Client: The target is an HTH hxlR-type domain-containing protein from the Asgard group, possibly just one domain: MMKRWEHIFDCLSTKGVFRIIIYLAREENPVNFSQIDKNIPSIGKQAINTATLCLILNGLVEEKREPKHNQRLLCLTPFGRRIGQYLLGLLEIQE

The starting antibody Fv is: VH: QVQLQQSGAELVKPGASVKISCKASGYTFTSSYMNWVKQRPGKGLEWIGQIHPGIGSTNYNGKFKGKATLTADKSSSTAYMQFSSLTSEDSAVYFCARLPRKDTPLDGYWGQGTTLTVSS VL: DIQMTQTTSSLSASLGDRVSISCRASQDIFGVLNWYQQKPDGTVKLLIHYAEKLRSGVPSRFSGSGFGTDYSLTITNLEQEDIATYFCQQMFGYPYTFGAGTKLEIK

Predicted starting complex, target first:
């Protein structure tokens, strides 16, 4: 059993992580925390911070800096998008 | 239909600078990374870096930091790669590419390549 | 940097044959691997995304498989247009890296 997958599964079990992945998978451009909070308000800001930290540490999300305004922006890595595709696929099976 | 049209071949002297262009059409230029790849004759492919034209963010292969500068012009949907202090090791074909990041039919397109020859 | 190794630099095969091209990563890349075809004229096409997902418009005789560090591209029923060099590429981590390529010739 690969231990890296265990850390990824632990992260995926964190509150709000699935919803953040799905939201980022639908976005064309990197987004800021305010956009995440507005579009998934039931999670709460603390949970968004915790979820994004685990996503970054596990290589599913990367942070970018917008140079003109020095905004923190988030997007899925290619690995994160692959995980997101599998998650969306599971939702389609149940439907 | 996605198209990436690159500027023509360049013949330059050692120590010079050059700027290669890549004009994109058929997708929203500001919504996707533009990547640059080097290929020397009979050699494999080397990823140089990428730029997100919408936010201006770049990532460089450390091997090309200080050698290549990536920029983009949103109004013309054109990405640029500038080299400085050229040597014979920089002679290669250079591609721009929309590498697959999403699972969409808009990903995976490459430009036709631009041949750069550095001749003393 | 994640190294991508294609041990076989060239292959010769006959029309109608089945060939497999191997690609090994220096670490687990979790299937975040692409396969490209470069024709003799230099044009490059994406064949496979995420190790196994066939790109729309690519013939079904192309397939990809693998997990962890070991990946392969399989071509069945070889045709003349399959003369090309085939590259793997990982996009799991920066810098994105390519294999050295495997040149396929039809004898």
């Amino acid at each position: 059993m690969m231990k890296r997958w265990e850390h990824i599964f632990d992260c995926l079990s964190t509150k709000g992580v699935f919803r953040i992945i799905i939201y980022l998978a639908r976005e064309e451009n990197p987004v800021n925390f305010s956009q995440i909070d507005k579009n998934i308000p039931s999670i709460g800001k603390q949970a968004i911070n915790t979820a994004t930290l685990c996503l970054i540490l596990n290589g599913l999300v990367e942070e970018k800096r917008e140079p003109k305004h020095n905004q923190r922006l988030l997007c899925l890595t290619p690995f994160g998008r692959r995980i997101g595709q599998y998650l969306l696929g599971l939702l389609e099976i149940q439907e | 239909q996605v198209q990436l049209q690159q500027s023509g071949a360049e013949l330059v002297k050692p120590g010079a600078s050059v700027k290669i262009s890549c004009k994109a059409s058929g997708y929203t230029f500001t919504s996707s990374y533009m990547n640059w790849v080097k290929q020397r004759p009979g050699k494999g492919l080397e990823w140089i870096g990428q730029i997100h034209p919408g936010i201006g963010s770049t990532n460089y292969n450390g091997k090309f930091k200080g050698k290549a500068t990536l920029t983009a012009d949103k109004s013309s949907s054109t990405a640029y790669m500038q080299f400085s202090s050229l040597t014979s090791e920089d002679s290669a074909v250079y591609f721009c590419a929309r590498l697959p990041r999403k699972d969409t039919p808009l990903d995976g397109y490459w430009g036709q390549g631009t041949t750069l020859t550095v001749s003393s | 940097d994640i190294q991508m190794t294609q041990t076989t630099s060239s292959l010769s095969a006959s029309l109608g044959d089945r060939v497999s091209i191997s690609c090994r990563a220096s670490q687990d890349i979790f299937g975040v691997l692409n396969w490209y075809q470069q024709k003799p004229d230099g044009t490059v096409k994406l064949l496979i995304h995420y190790a196994e997902k066939l790109r729309s418009g690519v013939p079904s005789r192309f397939s990809g498989s693998g997990f962890g560090t070991d990946y392969s591209l399989t071509i069945t029923n070889l045709e003349q247009e399959d003369i090309a060099t085939y590259f793997c590429q990982q996009m799991f981590g920066y810098p994105y890296t390519f294999g050295a390529g495997t040149k396929l010739e039809i004898k």

How does it sit?

Consultant: Structures and outcomes here are all computed, with a model judging each interface, and nothing is measured. Numbering runs sequentially along each chain; binder residues carry VH or VL, and unlabelled residues are the target's.

VL Phe30 lies against Arg4, Trp5, Ile8 and Phe79 on the target's helices. VL Val32 and VL Tyr50 meet the helix bearing Pro78 and Arg82, while VH CDR-H1 and CDR-H2 gather around Lys64 on a strand.

Client: What does the first step do, with VH Arg101Tyr, VL Arg55His and VL Phe92Lys?

Consultant: VH Arg101, in CDR-H3, pairs with Glu62 and contacts Leu76 and Pro78, but sits near the like-charged Arg81. VL Phe92 touches Arg4 and Phe79; VL Arg55 has no steady partner. The modelled interface improves, making this the incumbent. The tyrosine keeps Pro78, the lysine keeps Phe79, and the histidine stays free. Less repulsion from Arg81 may help, though no substitution is isolated.

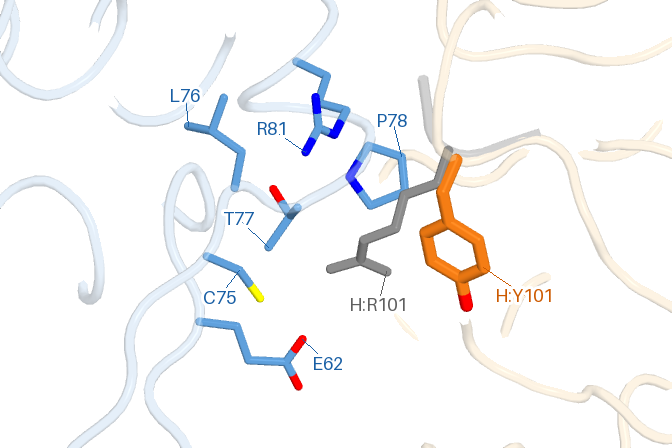
VH Arg101Tyr near Glu62, Pro78 and Arg81, with the old side chain gray, the new orange and target residues blue. Dashes in these pictures mark polar contacts in a single prediction; the discussion ignores those that don't recur across predictions.

Client: And VH Thr58Lys, VH Asp103Asn and VL Gly31Gln?

Consultant: VH Thr58 makes no lasting contact, VH Asp103 grazes Gln85, and VL Gly31 grazes Arg82. The variant ranks far worse, with no reliable pose. Such light contacts explain little, although glutamine might crowd CDR-L1.

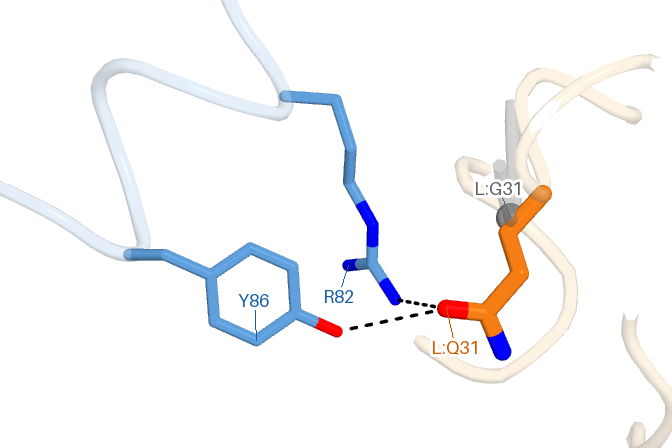
VL Gly31Gln beside Arg82 and Tyr86.

Client: How about VH Lys102Gly with VL Glu52Lys?

Consultant: VH Lys102 forms a salt bridge with Glu28 and rests on Arg81; VL Glu52 forms one with Arg82. This ranks better and becomes the incumbent. Both bridges go, but VL Asp28 now pairs with Arg4, and VL Tyr50 hydrogen-bonds to the Pro78 backbone. Removing positive charge beside Arg81 may let the loops settle, though either substitution could be responsible.

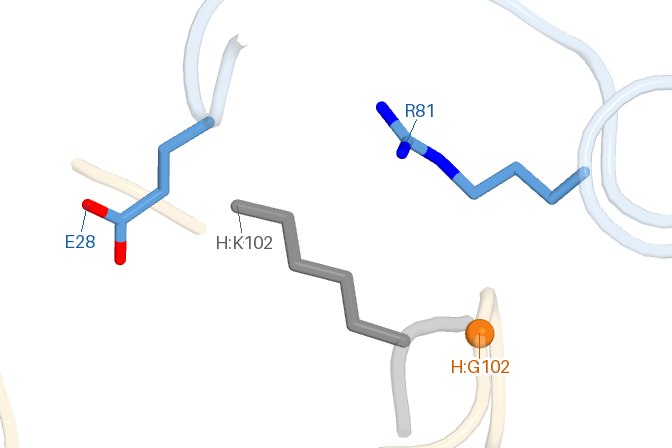
VH Lys102Gly with Glu28 and Arg81.

Client: What about VH Tyr33Val, VL Phe30Leu and VL Tyr96Leu?

Consultant: VH Tyr33 hydrogen-bonds to Glu62 and Lys64, VL Phe30 covers the Trp5 patch, and VL Tyr96 brushes Pro78. The modelled interface deteriorates sharply, leaving no trustworthy placement. Smaller aliphatic side chains probably cannot replace the rings' reach and surface.

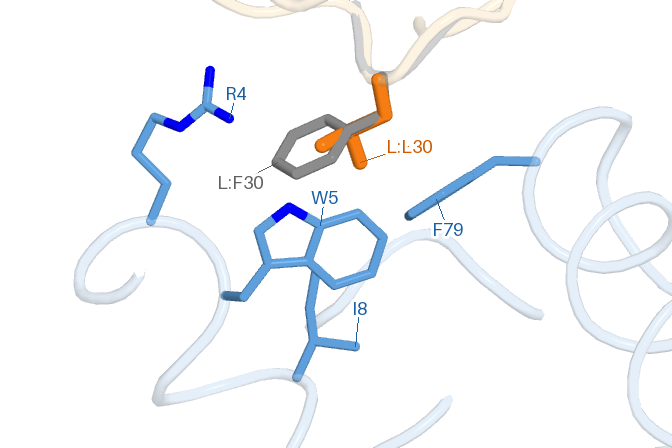
VL Phe30Leu, overlaid on the earlier pose, with Trp5, Ile8 and Phe79.

Client: Suppose we combine VL Asp28Arg and VL Tyr50Gly?

Consultant: The aspartate pairs with Arg4; the CDR-L2 tyrosine lies against Pro78 and Arg82. The result ranks much worse and lacks a dependable pose. Arginine would face a like charge, and glycine would leave a gap, so either could hurt.

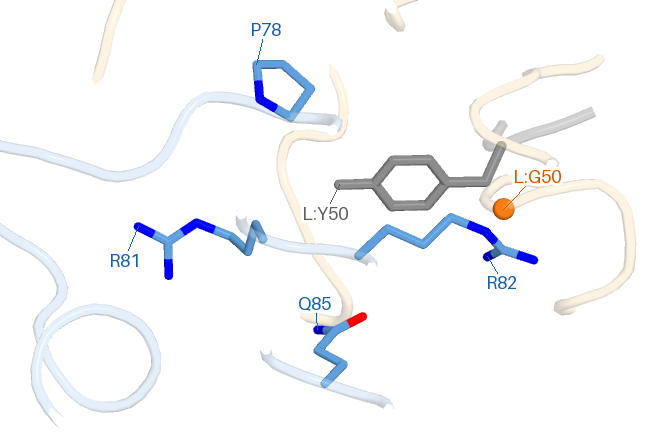
VL Tyr50Gly near Pro78 and Arg82.

Client: And VH Asp103Tyr with VL Val32Leu?

Consultant: VH Asp103 now rests on Gln85, and VL Val32 on Pro78 and Phe79. Together they rank far worse, and the docking becomes uncertain. Both replacements are larger, which suggests crowding.

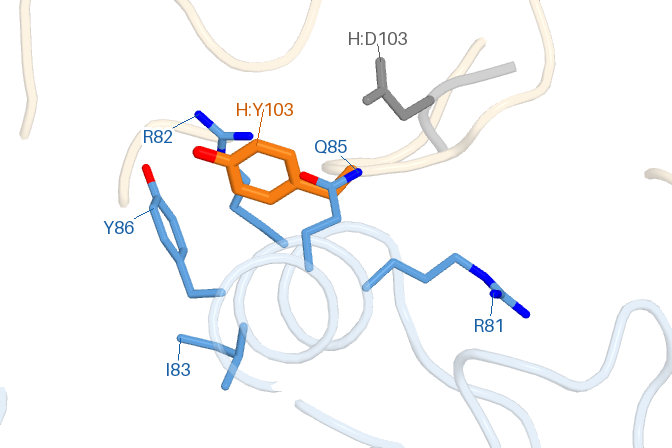
VH Asp103Tyr, overlaid on the earlier pose, near Arg81, Arg82 and Gln85.

Client: What if VH Asp103Tyr comes with VH Tyr101Phe and VL Asp28Ser?

Consultant: Besides the aspartates' contacts with Gln85 and Arg4, this affects VH Tyr101, which in the incumbent hydrogen-bonds to Glu62 and the Leu76 backbone and touches Thr77 and Pro78. The modelled interface deteriorates greatly, with no clear pose. Losing a hydroxyl and acidic groups may cost polar contacts.

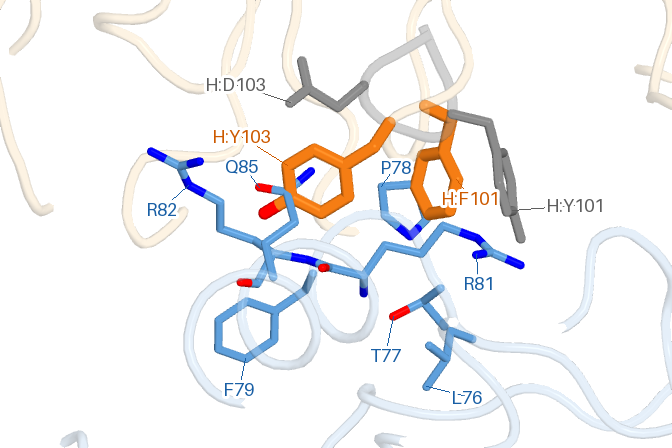
VH Tyr101Phe and VH Asp103Tyr, overlaid on the earlier pose, with Leu76, Pro78 and Gln85.

Client: How do VH His52Met and VL Asp28Thr fare?

Consultant: The histidine skims Asn29 and Pro30, and the aspartate holds Arg4. They rank far worse. Methionine only skims Pro30, threonine hardly reaches Met1 and Arg4, and VL Tyr50 loses its packing against Pro78. The missing salt bridge is a plausible cause.

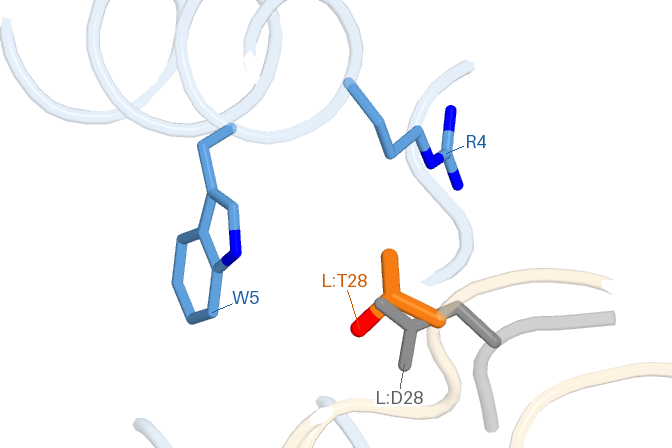
VL Asp28Thr beside Arg4 and Trp5.

Client: What happens with VL Lys53Thr and VL Tyr96Trp?

Consultant: VL Lys53 leans on Arg82 despite their like charges, and VL Tyr96 just reaches Pro78. The ranking is essentially unchanged, so the incumbent stays. Threonine hydrogen-bonds to Arg82 and tryptophan settles against Pro78, yet these attractive contacts bring no net gain.

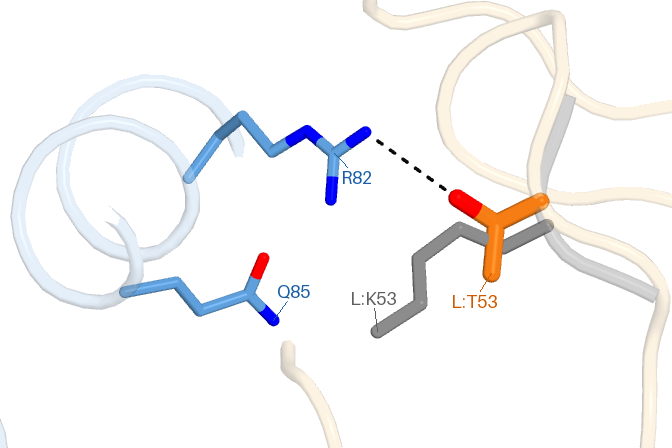
VL Lys53Thr with Arg82 and Gln85.

Client: And VH Gln50Asn plus VL Val32Tyr?

Consultant: The glutamine lightly touches Lys64; the valine sits on Pro78 and Phe79. The modelled interface deteriorates markedly. The binder adopts a different pose, with asparagine bonding to Glu28 and tyrosine reaching Ala25, Gln85 and Leu88. The ring is probably too large for the valine's place.

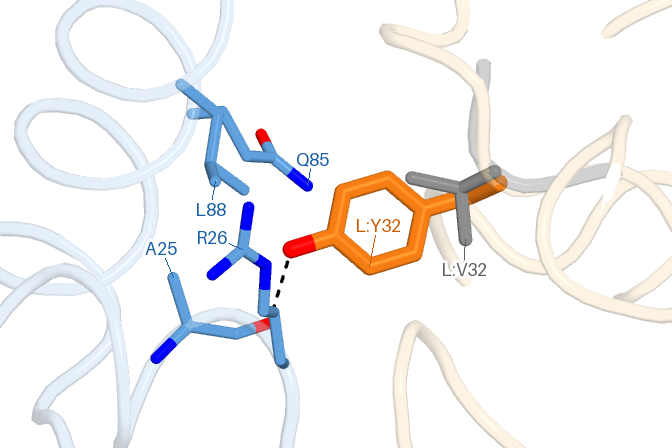
VL Val32Tyr near Ala25, Gln85 and Leu88, with the old binder overlaid on the new pose.

Client: What about VL Asp28Gly and VL Phe30Asp?

Consultant: These CDR-L1 residues contact Arg4, and the phenylalanine also covers Trp5, Ile8 and Phe79. The pair ranks far worse, without a credible pose. Glycine cannot form the salt bridge, and aspartate likely suits that hydrophobic patch poorly.

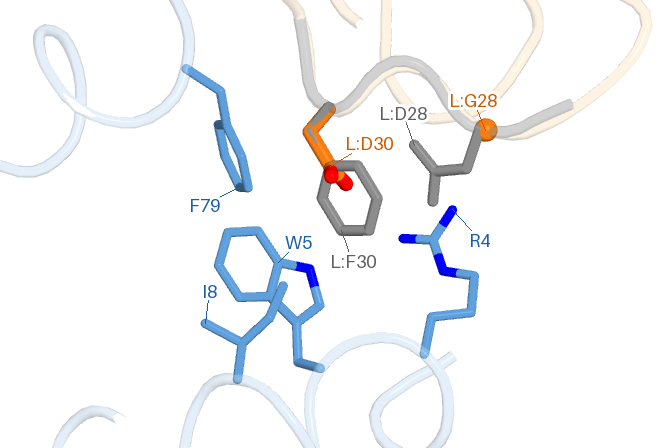
VL Phe30Asp and VL Asp28Gly, overlaid on the earlier pose, with Arg4, Trp5 and Phe79.

Client: How about VH Ser31Ala, VH Gly102Ser and VL Tyr50Arg?

Consultant: VH Ser31 brushes Glu28 and Asn29, VH Gly102 brushes Arg81, and VL Tyr50 grips Pro78 and Arg82. This ranks much worse, and no pose is convincing. Replacing the ring with positive charge near the target's arginines is the likeliest problem.

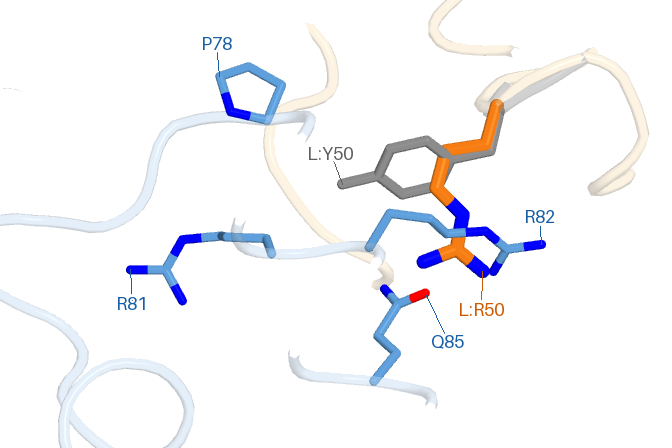
VL Tyr50Arg, overlaid on the earlier pose, near Pro78, Arg81 and Arg82.

Client: And VH Ser31Tyr, VL Tyr50Leu and VL Lys92Thr?

Consultant: The serine and tyrosine sit as just described, and VL Lys92 lies against Phe79. The modelled interface deteriorates severely, and placement is unresolved. Like glycine and arginine, leucine lacks the phenol ring, suggesting VL Tyr50 matters, though it never changes alone.

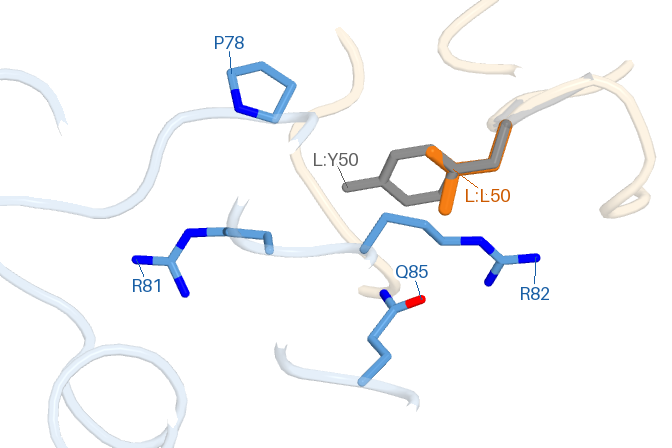
VL Tyr50Leu, overlaid on the earlier pose, with Pro78 and Arg82.

Client: What do VH Tyr101Val and VL Phe30Tyr do?

Consultant: VH Tyr101 spans Glu62 and Leu76 to Pro78, while VL Phe30 occupies the Trp5 patch. The variant ranks worse. The new tyrosine keeps that patch, but valine retains only Pro78, and VH Tyr33 loses its bond to Glu62. Valine's shorter reach may be responsible, or the added hydroxyl.

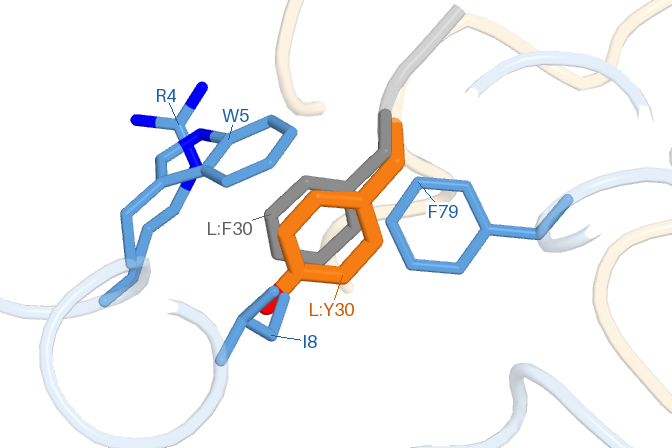
VL Phe30Tyr among Arg4, Trp5, Ile8 and Phe79.

Client: And VH Pro53Val?

Consultant: This CDR-H2 proline has no steady target contact. The modelled interface improves, and the substitution is kept. Valine makes no steady contact either, but VH His52 and VH Ile55 now rest on Pro30, while the bond from VH Tyr33 to Glu62 goes. The benefit is probably indirect, through loop shape.

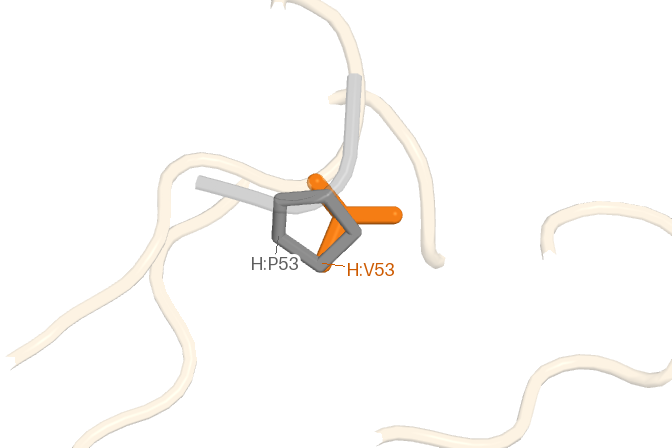
VH Pro53Val, with no target residue close enough to draw.

Client: Which design is best overall?

Consultant: That last incumbent, which ranks far better than the start and has a confidently predicted interface. It carries VH Pro53Val, VH Arg101Tyr, VH Lys102Gly, VL Glu52Lys, VL Arg55His and VL Phe92Lys.

Its sequence is: VH: QVQLQQSGAELVKPGASVKISCKASGYTFTSSYMNWVKQRPGKGLEWIGQIHVGIGSTNYNGKFKGKATLTADKSSSTAYMQFSSLTSEDSAVYFCARLPYGDTPLDGYWGQGTTLTVSS VL: DIQMTQTTSSLSASLGDRVSISCRASQDIFGVLNWYQQKPDGTVKLLIHYAKKLHSGVPSRFSGSGFGTDYSLTITNLEQEDIATYFCQQMKGYPYTFGAGTKLEIK

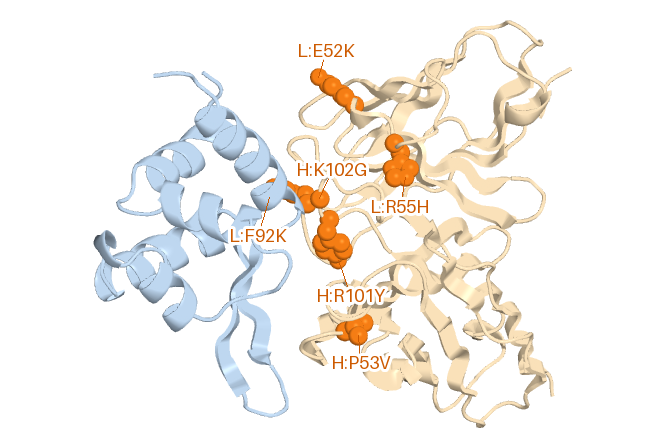
The final complex, target pale blue and binder pale orange, with side chains changed from the start as orange spheres.

Client: So what does this target want?

Consultant: The predictions favor an aromatic ring at VL 30 against Trp5, Ile8 and Phe79, an acid at VL 28 for Arg4, and compact valine at VL 32. Tyrosines suit VL 50 and VH 101 around Pro78, and VH 33 and VL 94 around Glu62 and Lys64. Valine at VH 53 appears to help CDR-H2 meet Pro30.

They lean against positive CDR-H3 residues near Arg81, extra bulk at VL 31, VL 32 or VH 103, and stripping the contact rings. Most substitutions come in groups, so these individual preferences remain inferences.